# A nanobody against a helical site on a Campylobacter concisus periplasmic protein

A surface that mixes nonpolar and charged groups asks two things of a binder: to cover the former closely, and to supply partners for any of the latter that it takes away from water. The site studied here, on a periplasmic protein from Campylobacter concisus, posed this problem across helices and adjoining loops. Nothing below was measured, and every structure and change in affinity is a prediction.

Target sequence, possibly a single domain of the protein: MKKVLLFLAVIALNVSAVTSEEVEKSWDNMVNAMAEMRPVYTMKYANELRNQCLKGENCLACEKFIKIPIAAAGLAKFSDSKLGTKLLGMVESYANKIYDHGCHKIGCKAICDLAK

Starting nanobody: QVQLQESGGGLVQTGGSLRLSCKASGRTSNIKLMAWSRQAPGKQREFVASINWESGGTYYSGSVKGRFTVSRDNAKETVYLQMNDLKPEDSAVYYCAAVTLFRYGGSKYIKTYWGRGTQVTVSS

Residues are numbered sequentially along each chain, not by an antibody scheme. Mutations were always in the nanobody, and each mutant was built on and compared with the reference, the best design at that point.

At the outset, the nanobody's CDR3 loop lay along the target's helical residues from E24 to A35 and reached G74 and L75. CDR1 met target A35, E36, M37 and F78, while framework residues F47 and W114 rested on target M37 and K77.

## CDR3 against the helix face

The double mutant V99Y+K108N was strongly disfavored by the calculation. In the reference, CDR3 residue V99 lay against target A35 and F78. K108, in the same loop, made backbone hydrogen bonds to target W27 and D28, leaned on D28 and V31, and hydrogen-bonded to N32. The mutant could not be placed reliably, so the damage could have come from the larger ring, the shorter amide or both.

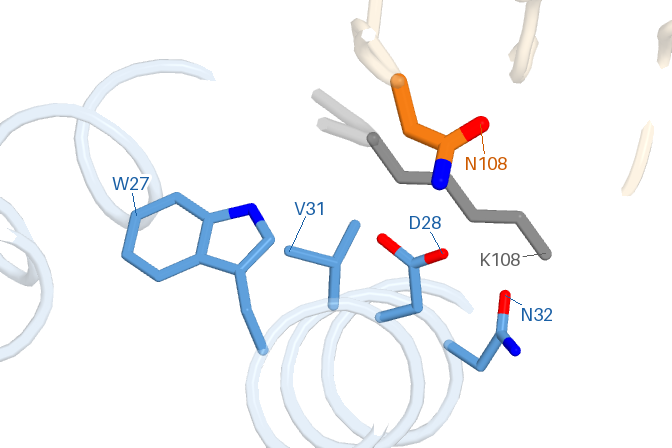
K108N overlaid on the reference pose near target W27, D28, V31 and N32, with the old side chain gray, the new one orange and target residues blue. These views use one predicted model apiece and draw its polar contacts as dashes; only those that persist from model to model count as bonds in the text.

With K108Y alone, predicted affinity decreased sharply, and again no dependable complex emerged. Lysine offered a flexible carbon chain to target V31 and a positive charge near D28. A rigid, neutral ring probably could not do the same work.

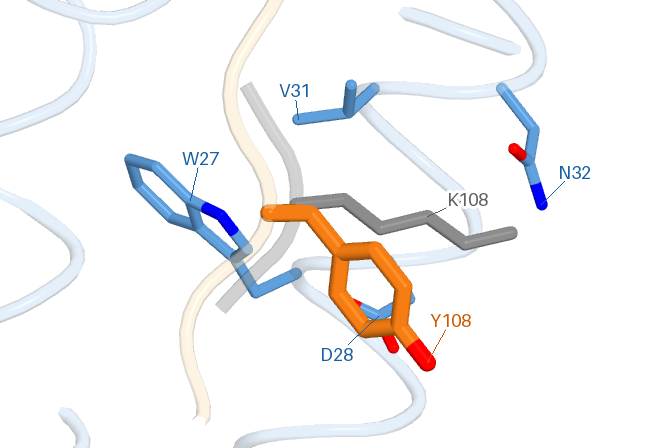
K108Y superimposed on the reference pose, with target W27, D28, V31 and N32.

K108R also brought a large decrease in predicted affinity and left the binding mode unresolved. Since arginine preserved the charge, charge alone was evidently not enough. The space beside target D28, V31 and N32 may have suited lysine's slim tip better than a broad guanidinium group.

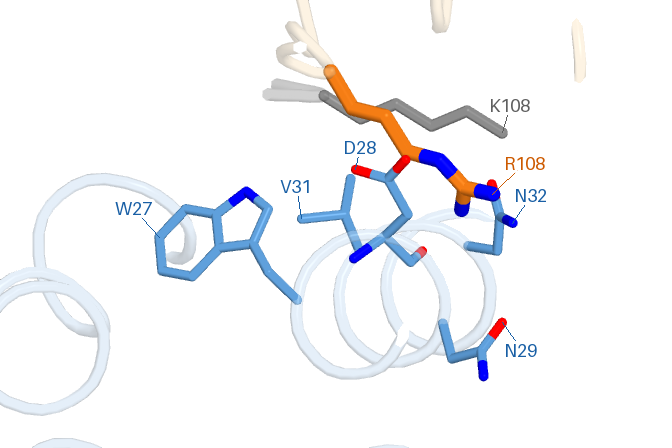
K108R overlaid on the reference pose beside target W27, D28, N29, V31 and N32.

## Around target V31 and A35

Predicted affinity increased with K32R+L101I, which became the reference. In CDR3, L101 had only grazed target V31, N32 and A35, whereas isoleucine settled against all three, and nanobody V99 gained contact with target L75. In CDR1, arginine kept lysine's packing on target A35 and E36, though the salt bridge to E36 was absent from this model. Branching nearer the backbone plausibly let isoleucine fit the helix more closely, but the two mutations were not tested separately.

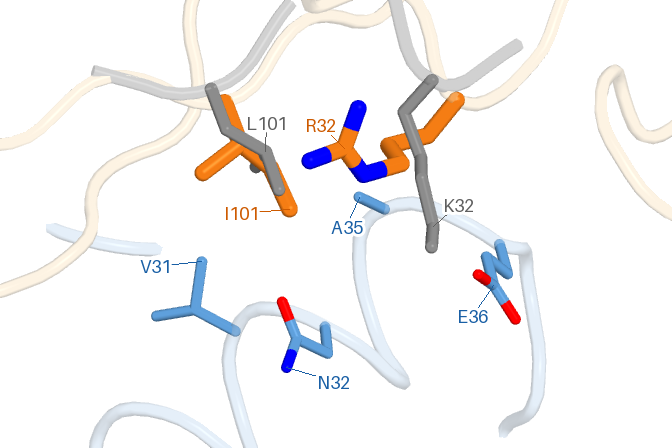
K32R and L101I with target V31, N32, A35 and E36.

The calculation favored I110P, and it too was carried forward. Isoleucine at this CDR3 position had covered target V31, M34, A35, G74 and L75. Proline retained V31, G74 and L75 and traded M34 and A35 for A71, while nanobody V99 lost L75. The contacts alone did not explain the gain; proline may have stiffened the loop while keeping a nonpolar surface against the target. In models of this new reference, nanobody R32 also formed a hydrogen bond to target N32 and a salt bridge to E36.

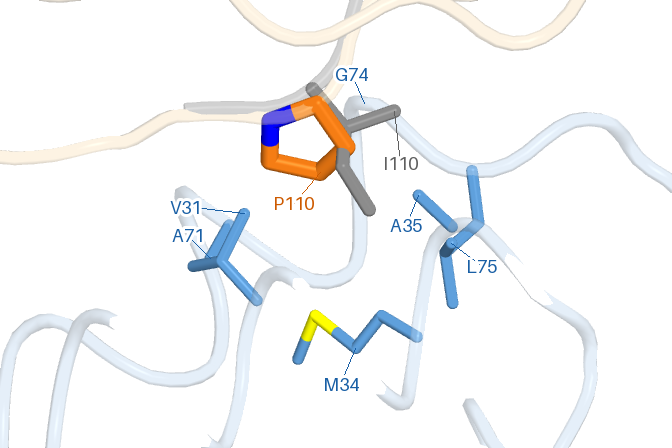
I110P among target V31, M34, A35, A71, G74 and L75.

## Target W27 and the CDR1 contacts

For L33Y+I101V+Y109S, predicted affinity decreased steeply. In the reference, CDR1 residue L33 touched target E36 and M37, I101 covered target V31, N32 and A35, and CDR3 residue Y109 rested on target W27. The mutant enlarged the first side chain and trimmed the other two. Crowding or lost nonpolar surface could each have mattered, but no trustworthy pose was available to distinguish them.

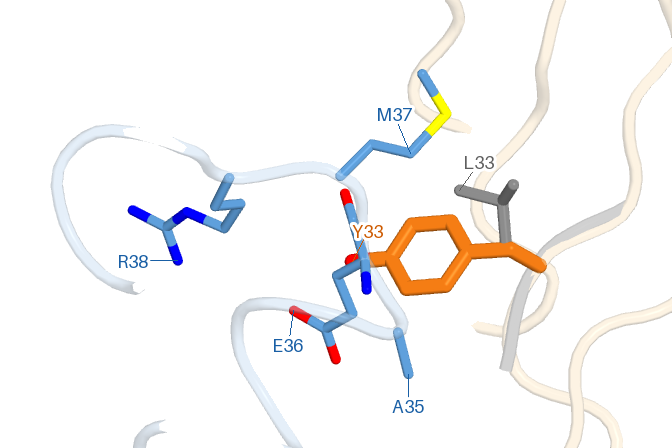
L33Y placed on the reference pose near target A35, E36, M37 and R38.

R32S+Y109L was heavily disfavored as well, and its position on the target remained uncertain. Serine was uncharged and probably too short to replace arginine's links to target N32 and E36. Leucine stayed hydrophobic but offered no aromatic face to target W27.

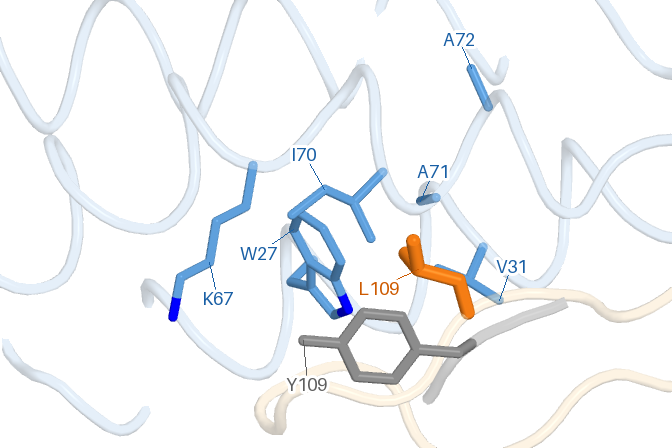
Y109L overlaid on the reference pose, with target W27, V31, K67, I70, A71 and A72.

## The patch formed by target V31, A71 and L75

A large loss of predicted affinity followed Y109I+P110E. The nanobody gave up its ring against target W27 and acquired a carboxylate where proline had met V31, A71, G74 and L75. Burying a charge among such residues is usually costly, although without a credible complex this remained an inference.

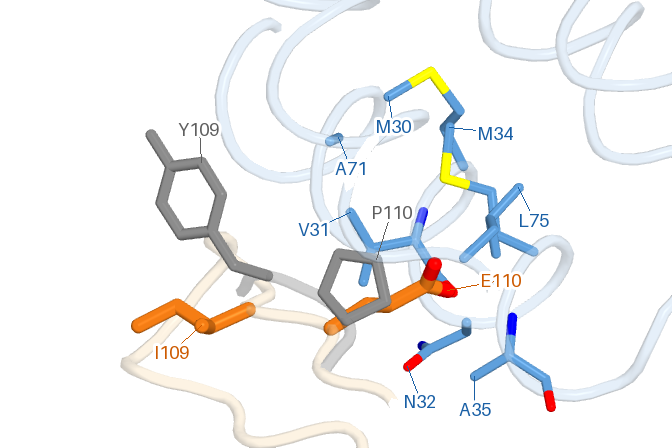
P110E and Y109I on the reference pose, near target V31, M34, A35, A71 and L75.

The calculation strongly disfavored G106S+P110R and settled on no convincing arrangement. CDR3 residue G106 had scarcely reached target E24, though glycine may have helped the loop turn. Arginine brought a long, charged side chain to proline's nonpolar patch, which seemed no better suited to a positive charge than to a negative one.

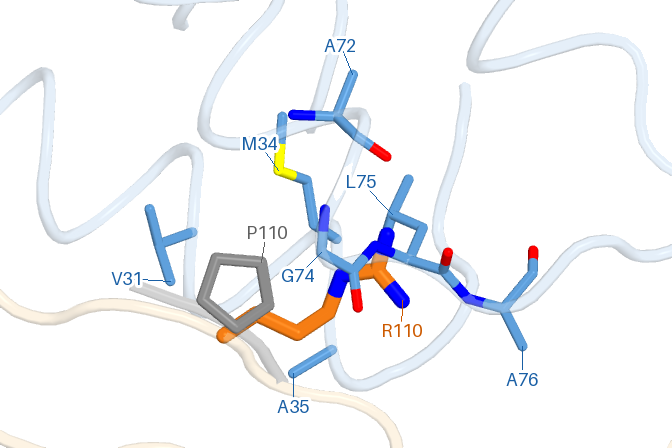
P110R superimposed on the reference pose near target V31, M34, A35, G74 and L75.

R32K+P110L decreased predicted affinity greatly. Here a complex could be read: the restored lysine kept contact with target A35 but lacked arginine's bonds to N32 and E36. Leucine covered target V31, M34, A35 and L75 while giving up A71 and G74, and nanobody S107 gained contact with target W27. Hydrophobic character at position 110 thus did not ensure a good result, though the lost CDR1 bonds may have shared responsibility.

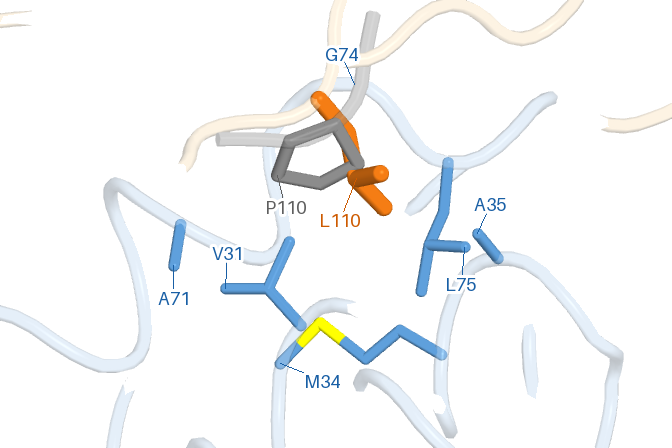
P110L with target V31, M34, A35, A71, G74 and L75.

## The flanks near target G74 and E36

Predicted affinity fell far below the reference with R32Y+G106Y+T112K. CDR3 residue T112 had been hydrogen-bonded to the backbone of target G74, through both its own backbone and its side chain, and had touched A76. Lysine removed that short hydroxyl, while tyrosines replaced the arginine facing target E36 and the glycine near E24. No secure pose was obtained, and no single mutation could be blamed.

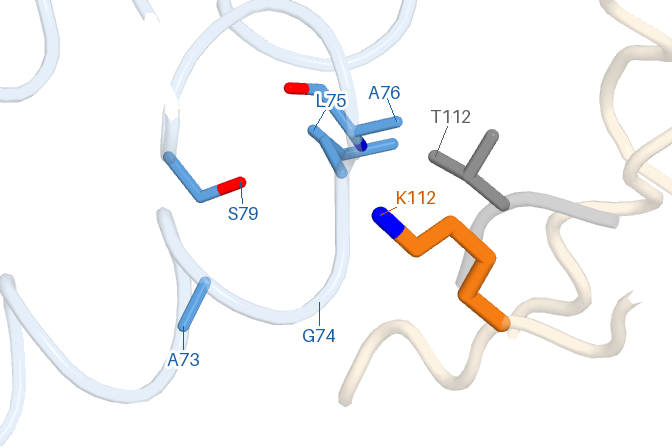
T112K with target A73, G74, L75, A76 and S79.

L33S+I101W was disfavored by a wide margin. Serine hydrogen-bonded to the backbone of target A35 and still touched E36, but lost M37. Tryptophan made no lasting contact where isoleucine had covered target V31, N32 and A35, suggesting that it was too large to fit. Elsewhere, nanobody R32, F47 and S107 lost their links to target N32, M37 and E24, respectively. New contacts between nanobody T112 and target L75 did not compensate.

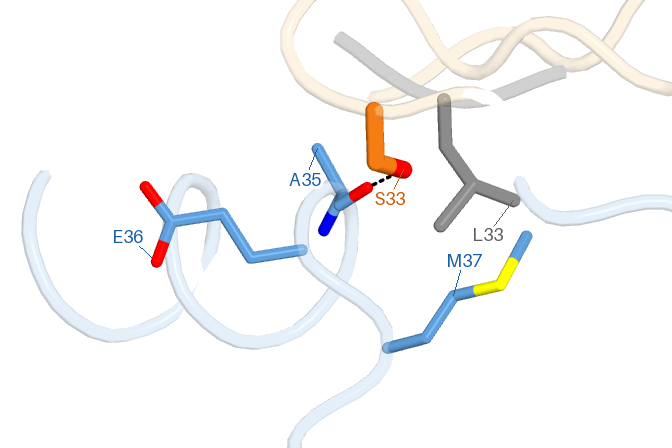
L33S beside target A35, E36 and M37.

The combination R32Y+A35I+N52V produced a severe decrease in predicted affinity, with no well-defined docking. The nanobody's own A35, in CDR1, had packed on target F78, and N52, in CDR2, had only brushed target E36. Isoleucine added bulk beside F78, while the other two mutations removed a positive charge and a polar amide near E36, perhaps leaving that carboxylate poorly partnered.

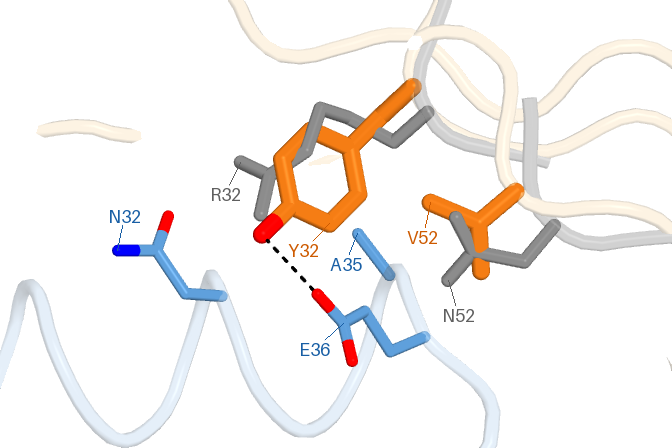
R32Y and N52V near target N32, A35 and E36.

## Along the length of CDR3

V99F+K108H+P110Q was strongly disfavored and could not be positioned with any certainty. It put a ring in place of the valine on target A35 and F78, replaced the lysine beside D28 and N32, and brought an amide to the V31 and L75 patch. The earlier single mutants made position 108 a likely culprit, so phenylalanine at 99 could not be judged on its own.

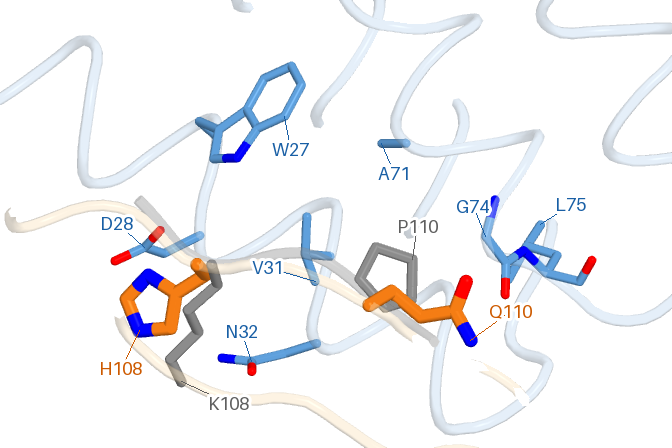
K108H and P110Q overlaid on the reference pose, with target W27, D28, V31, N32, A71, G74 and L75.

Predicted affinity decreased with S107D+Y109F+T112L. Serine in CDR3 had hydrogen-bonded to both target E24 and K64. Aspartate formed salt bridges with target K64 and K67 but sat close to the like charge of E24. Phenylalanine kept target W27 and added I70 and A71. Leucine retained the backbone bond to target G74, exchanging threonine's other contacts for L75 and F78. Meanwhile, nanobody R103 lost its salt bridge to target D28, and K108 lost hydrogen bonds to D28 and N32. These losses and the repulsion apparently outweighed the added contacts.

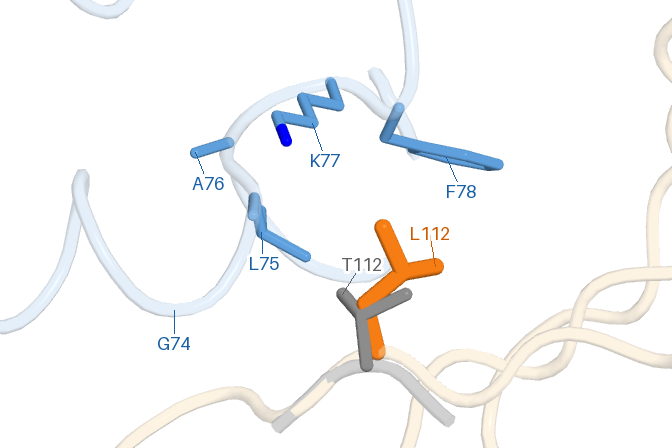
T112L with target G74, L75, A76, K77 and F78.

With R32N+P110K+K111T, the decrease in predicted affinity was large, and the modelled complex was unreliable. Asparagine could not form arginine's salt bridge to target E36, and lysine again put a charge on the nonpolar patch around V31 and L75. CDR3 residue K111 had made only glancing contact with target G74, so the other two mutations were the likelier causes.

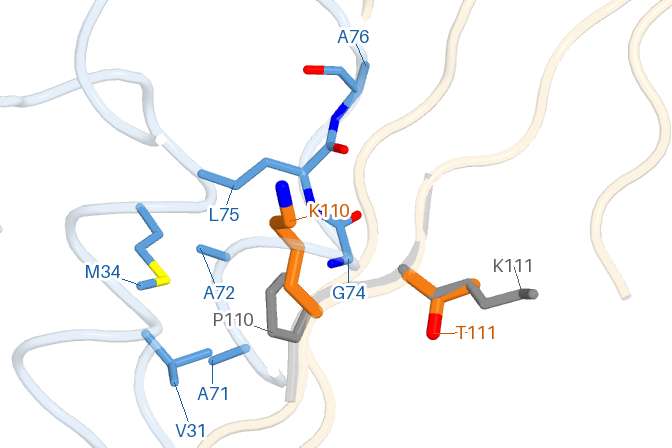
P110K and K111T on the reference pose near target V31, M34, A71, G74 and L75.

## The regions around target M37 and F78

The calculation disfavored L33F+S107T. Phenylalanine touched target E36 and M37, as leucine had. Threonine kept the hydrogen bond to target K64 and touched W27, but lost E24. The salt bridges from nanobody R32 to target E36 and from R103 to D28 disappeared, as did the contact of nanobody F47 with target M37. Modest added bulk may have shifted the whole interface.

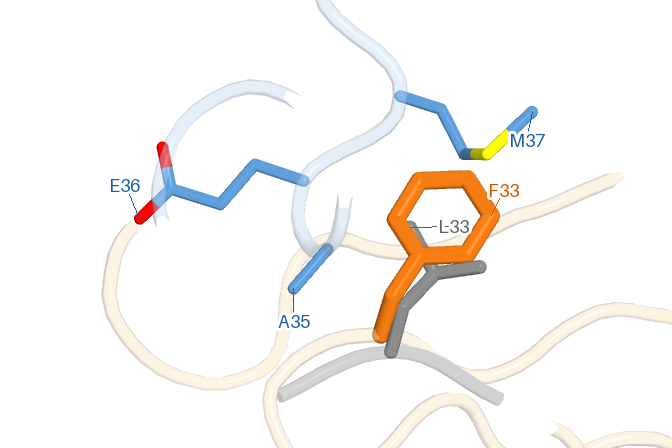
L33F against target A35, E36 and M37.

T112G alone decreased predicted affinity. Glycine kept the backbone-to-backbone hydrogen bond with target G74 but lost threonine's side-chain bond and its contact with A76. Nanobody K108 and P110 also stopped packing on target N32 and G74, respectively, although V99 gained target L75 and S107 gained W27. Threonine had probably helped to hold this end of the loop in place.

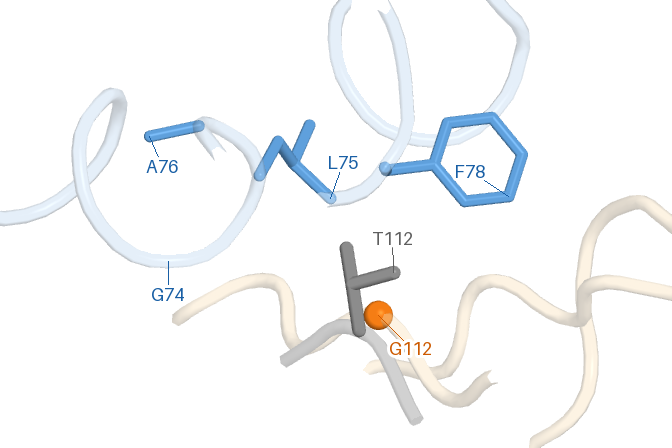
T112G near target G74, L75, A76 and F78.

With A35Q+V99R+T112G, predicted affinity increased, and the mutant became the reference. Arginine preserved valine's contacts with target A35 and F78, extended to M37, hydrogen-bonded to the backbone of M34 and formed a salt bridge with D80. Its carbon chain thus covered nonpolar surface while its charged tip found partners. Glutamine touched target F78 as alanine had, and CDR2 residue Y59 gained target M37. Glycine again kept only the backbone bond to target G74, and nanobody P110 lost its packing there. Because T112G had been disfavored alone, the gain probably came from the other mutations; the contacts pointed to V99R, but it was never isolated.

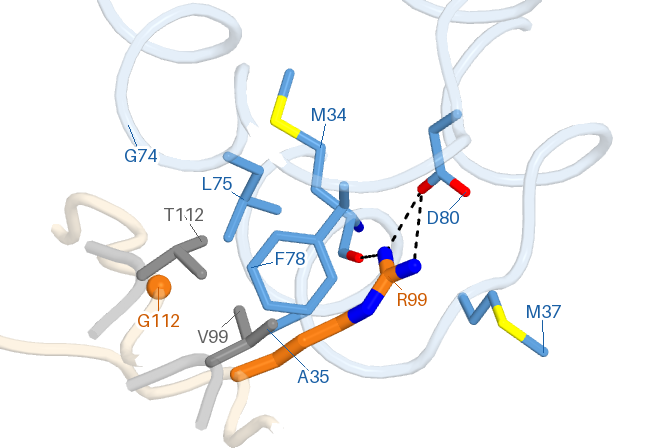
V99R and T112G with target M34, A35, M37, G74, L75, F78 and D80.

## The interface as a whole

The best design overall carried K32R+A35Q+V99R+L101I+I110P+T112G. Its predicted affinity was far higher than that of the starting nanobody, and its interface was modelled with confidence.

Final nanobody: QVQLQESGGGLVQTGGSLRLSCKASGRTSNIRLMQWSRQAPGKQREFVASINWESGGTYYSGSVKGRFTVSRDNAKETVYLQMNDLKPEDSAVYYCAARTIFRYGGSKYPKGYWGRGTQVTVSS

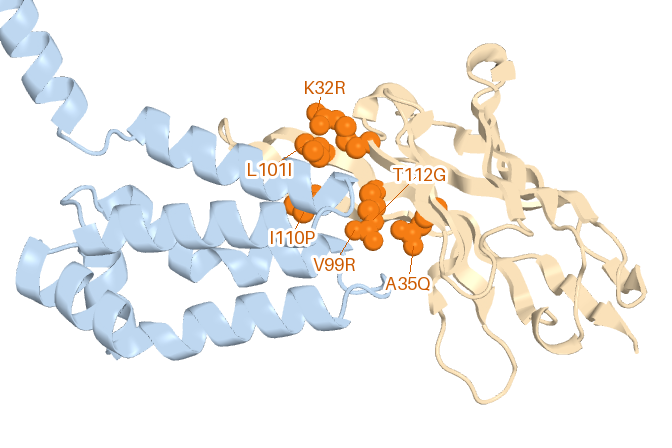
The whole final complex, with the target pale blue, the nanobody pale orange and side chains that differ from the start shown as orange spheres.

The predictions favored an interface carried mainly by CDR3. The clearest preferences, each resting on single mutants, were for lysine at nanobody position 108, beside target D28, V31 and N32, and for proline at 110, on the V31, A71 and L75 patch. The favored design also placed isoleucine at 101 against the helix, an aromatic ring at 109 on target W27, and a small, neutral serine at 107 between target E24 and K64. Arginines at 99 and 103 paired with target D80 and D28. Position 112 bonded to target G74 through its backbone, with threonine preferred to glycine when compared directly.

Outside CDR3, the predictions favored arginine at nanobody position 32, near target N32 and A35, and leucine at 33, against E36. Nanobody F47 and Y59 covered target M37, while Q35 and W114 met F78. The changes to avoid were replacement of K108, even by arginine, and, on the weaker evidence of combined mutations, charged or polar side chains at 110, a large ring at 101, loss of the ring at 109 and an acid at 107. Charges were favored where they could reach a partner without disturbing the close nonpolar fit.